Substitutions in a minibinder against an HPr domain-containing protein

The target is an HPr domain-containing protein, or one domain of it.

Target sequence: MKERKIRLQSVEDAKNFVKVTTECDFDVDLCDNSIIIDAKSIIGVLSMDLRHVLMVRYYGENEALEAFLDNHMNGIVKIA

Starting binder sequence: NNHKTKKELLKGFRVLKAEIEESLATGKINKEVKEKTLRFFVKISSNPYFSKPDQYALKNAPKQFEKVGVSDREVLKRALPDIKFLISQ

Structure prediction before any mutation:
């Protein structure tokens, strides 16, 4: 199982995230501490507190998902 | 089995949006508006207009927010983006 941090900074980010998760042939969870929602639900994703860094959990591989996560980890801080 | 049409859904969402915005602005009747909003989400959750993941999210919205233990005001703040998104469809 993979666990990746993500920050969704806008409704547009959330929409693009759900477009990517919907294309996965495996379940994807979005988590904030004890809150777990289906990352394939735009309603579920938008109900999360987007001010927080969230956790993405999944069991599988998908290049688009990995690319999205790389670009949206809490990581506006790709200040390396 | 008599599901609301898209137009009827949008009308319901617009009414709720206005009520939520007024309640947040005044601080009044947050609990009543929250309960009305969550009842509407559950009522429409079987509508085939929504994807299966979204149907599940709507059906479980009351349980989800109760589990987090957030205030009525905070529930309204978190429900408002969903309603705005649904109106924009």
């Amino acid at each position: 199982m993979k666990e990746r941090k993500i920050r969704l900074q806008s409704v547009e980010d959330a929409k693009n995230f759900v477009k990517v998760t919907t294309e996965c042939d495996f379940d994807v969870d979005l988590c904030d501490n004890s809150i777990i929602i289906d990352a394939k639900s735009i309603i579920g994703v938008l109900s999360m507190d987007l001010r927080h860094v969230l956790m993405v959990r999944y069991y599988g591989e998908n290049e688009a998902l990995e690319a999205f996560l790389d670009n949206h980890m809490n990581g506006i801080v790709k200040i390396a | 089995n008599n599901h609301k049409t898209k137009k009827e859904l949008l009308k319901g969402f617009r009414v709720l949006k206005a009520e939520i915005e007024e309640s947040l602005a005044t601080g009044k009747i947050n609990k009543e508006v929250k309960e009305k909003t969550l009842r509407f989400f559950v009522k429409i959750s079987s509508n085939p207009y929504f994807s299966k993941p979204d149907q599940y999210a709507l059906k479980n919205a009351p349980k989800q927010f109760e589990k987090v233990g957030v205030s009525d005001r905070e529930v309204l703040k978190r429900a408002l983006p969903d309603i705005k998104f649904l109106i924009s469809q």

All structures and effects on binding described here are computed, and none is measured in an experiment.

The first mutant changes binder Val68 to Met and comes out ahead of the starting design in the prediction. Val68, on the third helix, has no stable contact with the target, whereas Met68 lies against target Ile35. Binder Arg78 also gains packing against target Asp49. The longer, flexible side chain probably reaches a nonpolar surface that valine cannot. This mutant becomes the parent, the design on which further substitutions are made and against which they are judged.

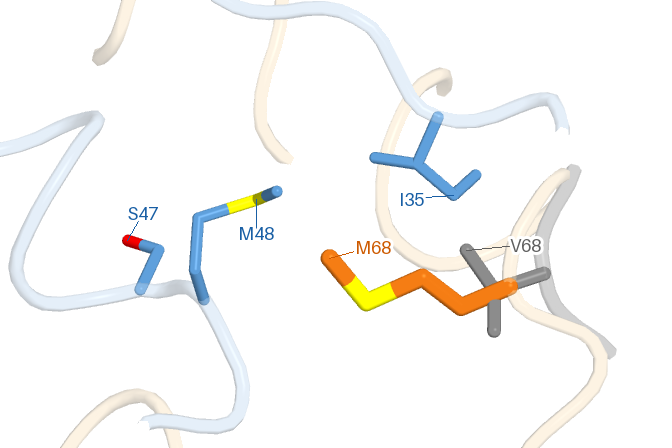
Binder Val68 to Met, with the old side chain in gray, the new one in orange and target Ile35, Ser47 and Met48 in blue. Dashes in these pictures mark polar contacts in a single prediction; the text goes by what most predictions agree on, which may be fewer bonds.

Changing Arg78 to Gln puts the binder far behind in the prediction. Arg78, on the fourth helix, forms a salt bridge with target Asp49, although it also lies near the like charge of target Arg51. Gln78 only grazes target Ser47. The binder shifts, losing the packing of its Asp54 on target Ser41 and the hydrogen bond from its Gln64 to the backbone of target Ile36. The charge pair thus appears to help position the whole binder.

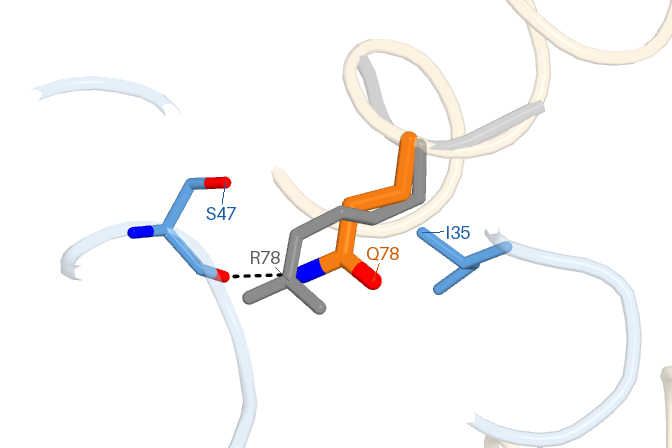
Binder Arg78 to Gln near target Ile35 and Ser47, with the parent superimposed on the mutant's pose.

The binder's Pro53 to Asp mutant also comes out far behind. In the parent, this third-helix proline rests against target Lys40 and Ser41, but the mutant cannot be placed reliably on the target. The rigid, nonpolar ring may provide a fit that a charged side chain cannot, even with a lysine nearby.

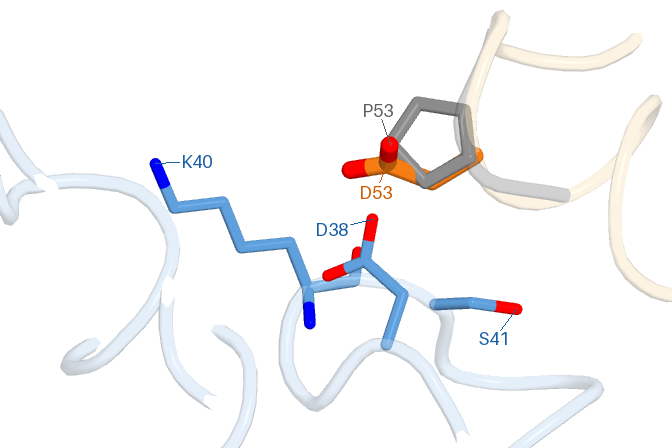
Binder Pro53 to Asp, overlaid on the parent's pose, with target Asp38, Lys40 and Ser41.

Phe85 to Thr, on the binder's fourth helix, comes out behind the parent. The aromatic ring spans target Lys15, Ile42 and Leu46, while threonine reaches only Lys15. Elsewhere, binder Arg78 gains packing and a backbone hydrogen bond at target Ser47, and binder Gln64 loses its bond to target Ile36. Reduced coverage of the hydrophobic surface is the likely cost.

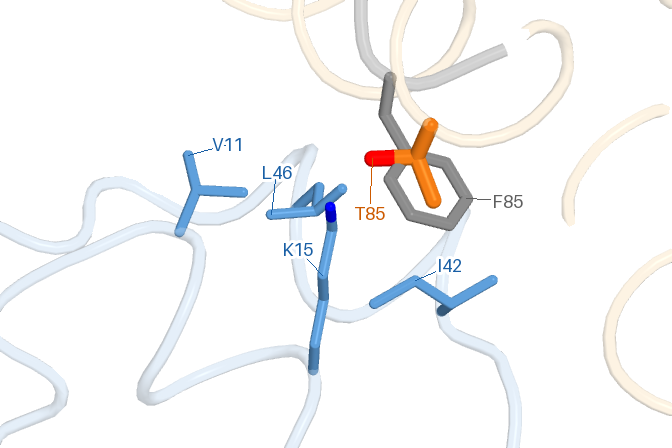
Binder Phe85 to Thr beside target Val11, Lys15, Ile42 and Leu46.

At the same position, Phe85 to Asp falls far behind in the prediction. No dependable arrangement of the complex emerges. Aspartate could in principle pair with target Lys15, but it removes the ring and would bring a charge beside target Ile42 and Leu46, which may be why it fares worse than threonine.

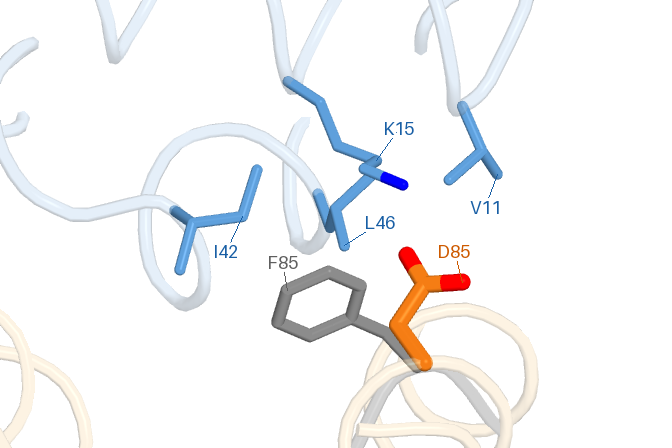
Binder Phe85 to Asp, overlaid on the parent's pose, with target Val11, Lys15, Ile42 and Leu46.

The next mutant combines Tyr56 to Arg with Pro81 to Arg, and it comes out ahead. On the binder's third helix, Tyr56 has no persistent partner, whereas Arg56 forms a salt bridge with target Asp38. On the fourth, Pro81 only brushes target Leu46, whereas Arg81 lies against target Val11, Leu46 and Leu50 and hydrogen bonds to the backbone of Leu46 and Met48. Binder Arg78 adds packing and a backbone hydrogen bond at target Ser47. Arginine plausibly suits position 81 because its long stem can cover nonpolar residues while its tip donates hydrogen bonds. This mutant does not separate the two substitutions, and both pass into the new parent.

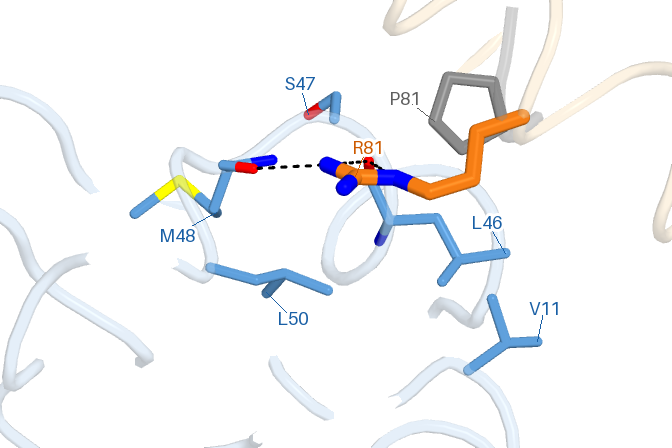
Binder Pro81 to Arg among target Val11, Leu46, Ser47, Met48 and Leu50.

With Asp54 changed to Ile, the binder comes out far behind. In the parent, this third-helix aspartate sits against target Ser41 and Ile43 and hydrogen bonds to Ser41 and to the backbone of target Ile42 and Ile43. Those two isoleucines begin a helix, where exposed amide groups typically favor a carboxylate. The mutant has no reliable placement, presumably because an isoleucine side chain cannot accept these bonds.

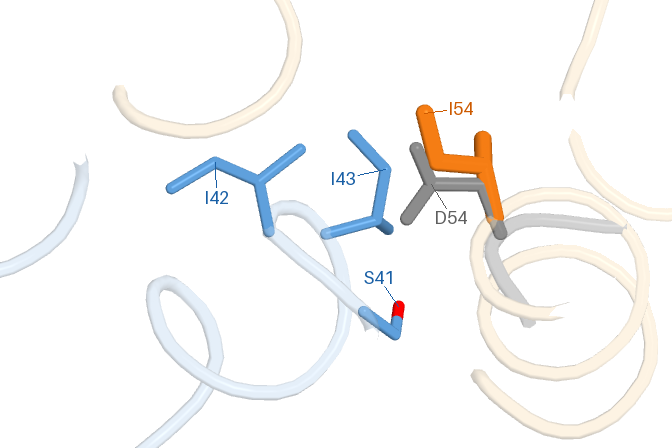
Binder Asp54 to Ile, overlaid on the parent's pose, with target Ser41, Ile42 and Ile43.

Asp54 to Ser likewise lands far behind in the prediction, and the binder's position on the target is again uncertain. Serine can form hydrogen bonds, but it is shorter and uncharged, so polarity alone seems insufficient to replace the aspartate.

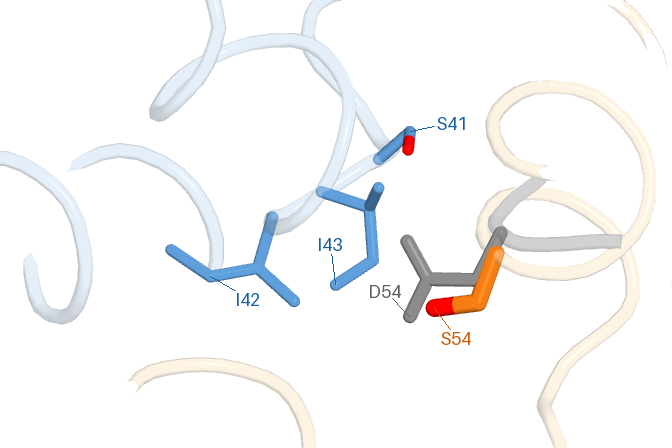
Binder Asp54 to Ser, overlaid on the parent's pose, with target Ser41, Ile42 and Ile43.

The neighboring substitution, Gln55 to Arg, comes out about level with the parent. Neither side chain engages the target consistently, which fits the lack of effect, and Gln55 is retained.

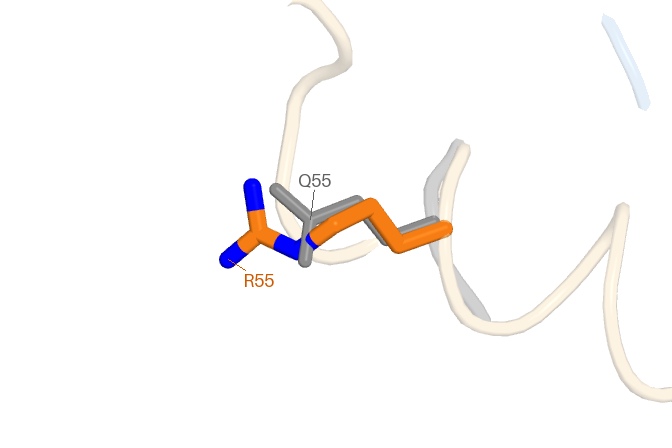
Binder Gln55 to Arg, with no target residue close enough to be drawn.

Binder Arg56 to Lys is roughly tied with the parent in the prediction. Lysine keeps the positive charge but loses the salt bridge to target Asp38 and finds no lasting partner in its place. The bridge therefore seems dispensable, which suggests that Pro81 to Arg supplies much of the double mutant's gain, although a benefit from positive charge or from removing the tyrosine at position 56 is not excluded. The parent keeps Arg56.

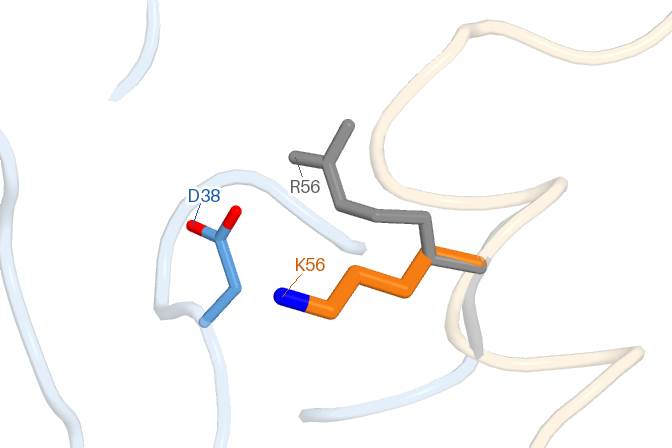
Binder Arg56 to Lys near target Asp38.

Changing binder Asp54 to Trp leaves the mutant far behind. The modelled complex has no trustworthy orientation. A bulky indole cannot reproduce the aspartate's bonds at target Ser41, Ile42 and Ile43, and may also crowd the site. Since branched, small polar and aromatic replacements all fare badly, loss of the carboxylate is the simplest shared explanation.

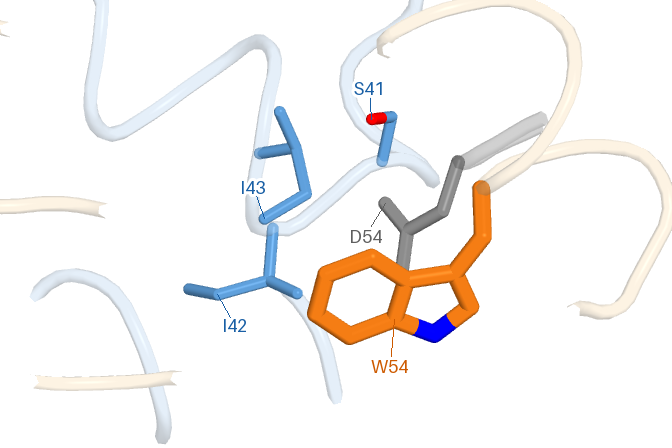
Binder Asp54 to Trp, overlaid on the parent's pose, with target Ser41, Ile42 and Ile43.

Lys59 to Arg, on the binder's third helix, comes out neither ahead nor behind. The charge is conserved and neither residue makes a sustained contact with the target, so the interface probably changes little. The substitution is not carried forward.

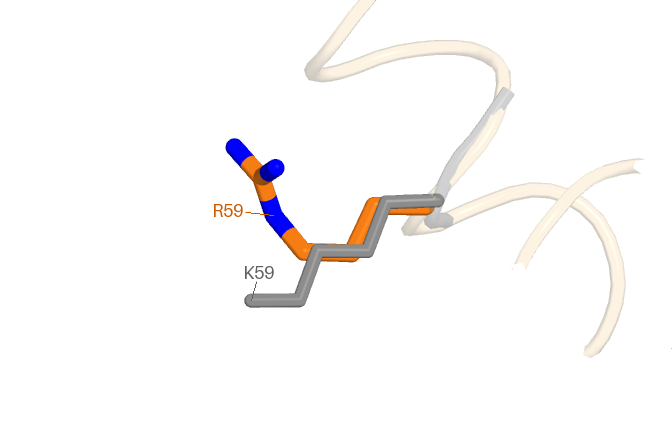
Binder Lys59 to Arg, with no target residue near enough to appear.

The Lys67 to Asn mutant finishes about even with the parent. Lys67, on the binder's third helix, hydrogen bonds to the backbone of target Ser34 and leans on target Ile35, whereas Asn67 only skims Ile35. Binder Gln64 meanwhile gains packing against target Ile37. Either the lysine's contacts contribute little or the new packing offsets their loss, and Lys67 stays.

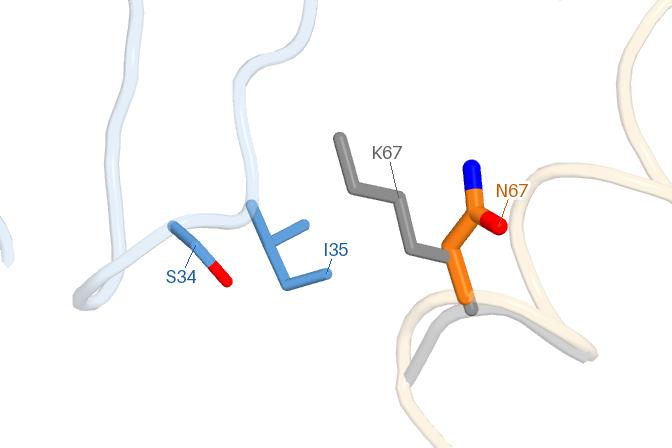
Binder Lys67 to Asn beside target Ser34 and Ile35.

With Ala57 changed to Thr, the binder comes out essentially level in the prediction. This third-helix alanine rests on target Ile43. Threonine keeps that contact, extends to target Gly44 and hydrogen bonds to target Ser41. The site appears to tolerate a slightly larger side chain, but the contacts do not explain why these additions bring no gain. Ala57 remains in the parent.

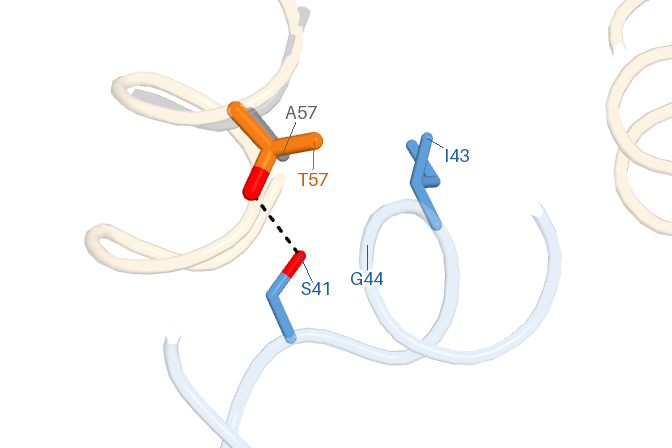
Binder Ala57 to Thr beside target Ser41, Ile43 and Gly44.

Phe65 to Tyr, also on the binder's third helix, comes out far behind. The parent's ring lies against target Ser47, while the mutant cannot be positioned with any certainty. Tyrosine adds only a hydroxyl group, so the ring may occupy a tight space with no room or bonding partner for it, though the contacts alone do not establish this.

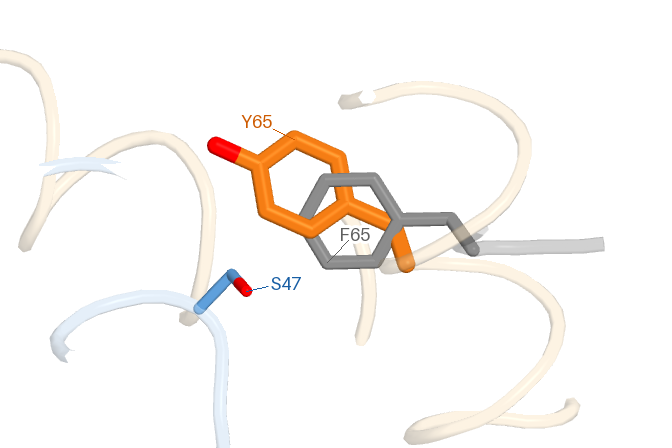
Binder Phe65 to Tyr, overlaid on the parent's pose, with target Ser47.

Changing Asp82 to Phe puts the binder ahead in the prediction. In the parent, this fourth-helix aspartate contacts target Ile43, whereas phenylalanine covers both Ile43 and Leu46. Binder Met68 gains packing against target Ser47 and binder Phe85 against target Val11, while binder Leu86 loses its contact with target Ile43. An aromatic ring probably suits this hydrophobic patch better than a carboxylate, which is costly to remove from water. The substitution is kept.

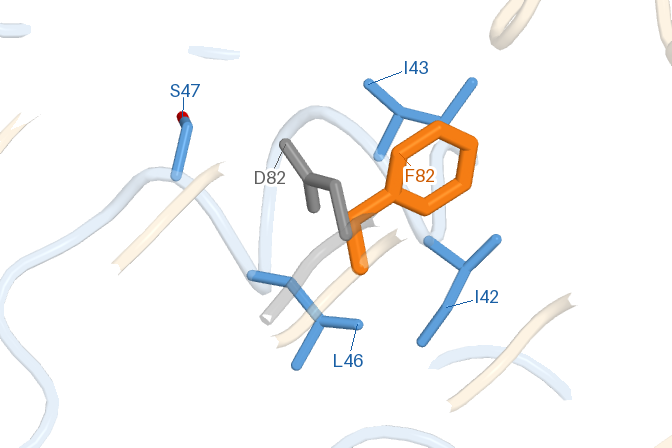
Binder Asp82 to Phe among target Ile42, Ile43, Leu46 and Ser47.

This last mutant is the best of the series, carrying Tyr56 to Arg, Val68 to Met, Pro81 to Arg and Asp82 to Phe. It comes out far ahead of the starting design in the prediction, and its interface is modelled with confidence.

Final binder sequence: NNHKTKKELLKGFRVLKAEIEESLATGKINKEVKEKTLRFFVKISSNPYFSKPDQRALKNAPKQFEKMGVSDREVLKRALRFIKFLISQ

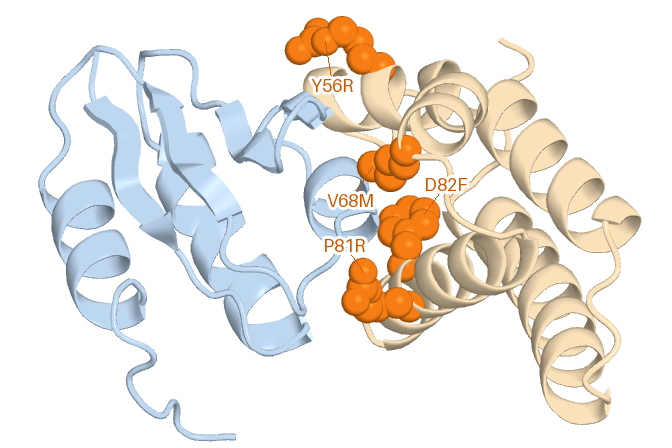
The whole final complex, with the target in pale blue, the binder in pale orange and the side chains that differ from the starting design as orange spheres.

The predictions favor a binder that covers the hydrophobic surface around target Ile42, Ile43 and Leu46 and secures its edges with specific polar contacts. For nonpolar packing, they favor phenylalanine at binder positions 82 and 85, methionine at 68 to reach target Ile35, proline at 53 against target Lys40 and Ser41, and phenylalanine at 65 against target Ser47. For the polar contacts, they favor aspartate at binder position 54 to bond with target Ser41 and the start of the following helix, and arginine at 78 to pair with target Asp49. Arginine at 81, which both packs and bonds to the target backbone, is also favored, although it is assessed only together with the change at 56.

Binder positions 55, 56, 57, 59 and 67 tolerate the single substitutions tried without a predicted gain, so an extra polar contact does not necessarily help. The predictions argue against replacing binder Asp54, removing the charge at 78, placing aspartate at 53 or 85, shrinking the side chain at 85, or adding a hydroxyl to the ring at 65.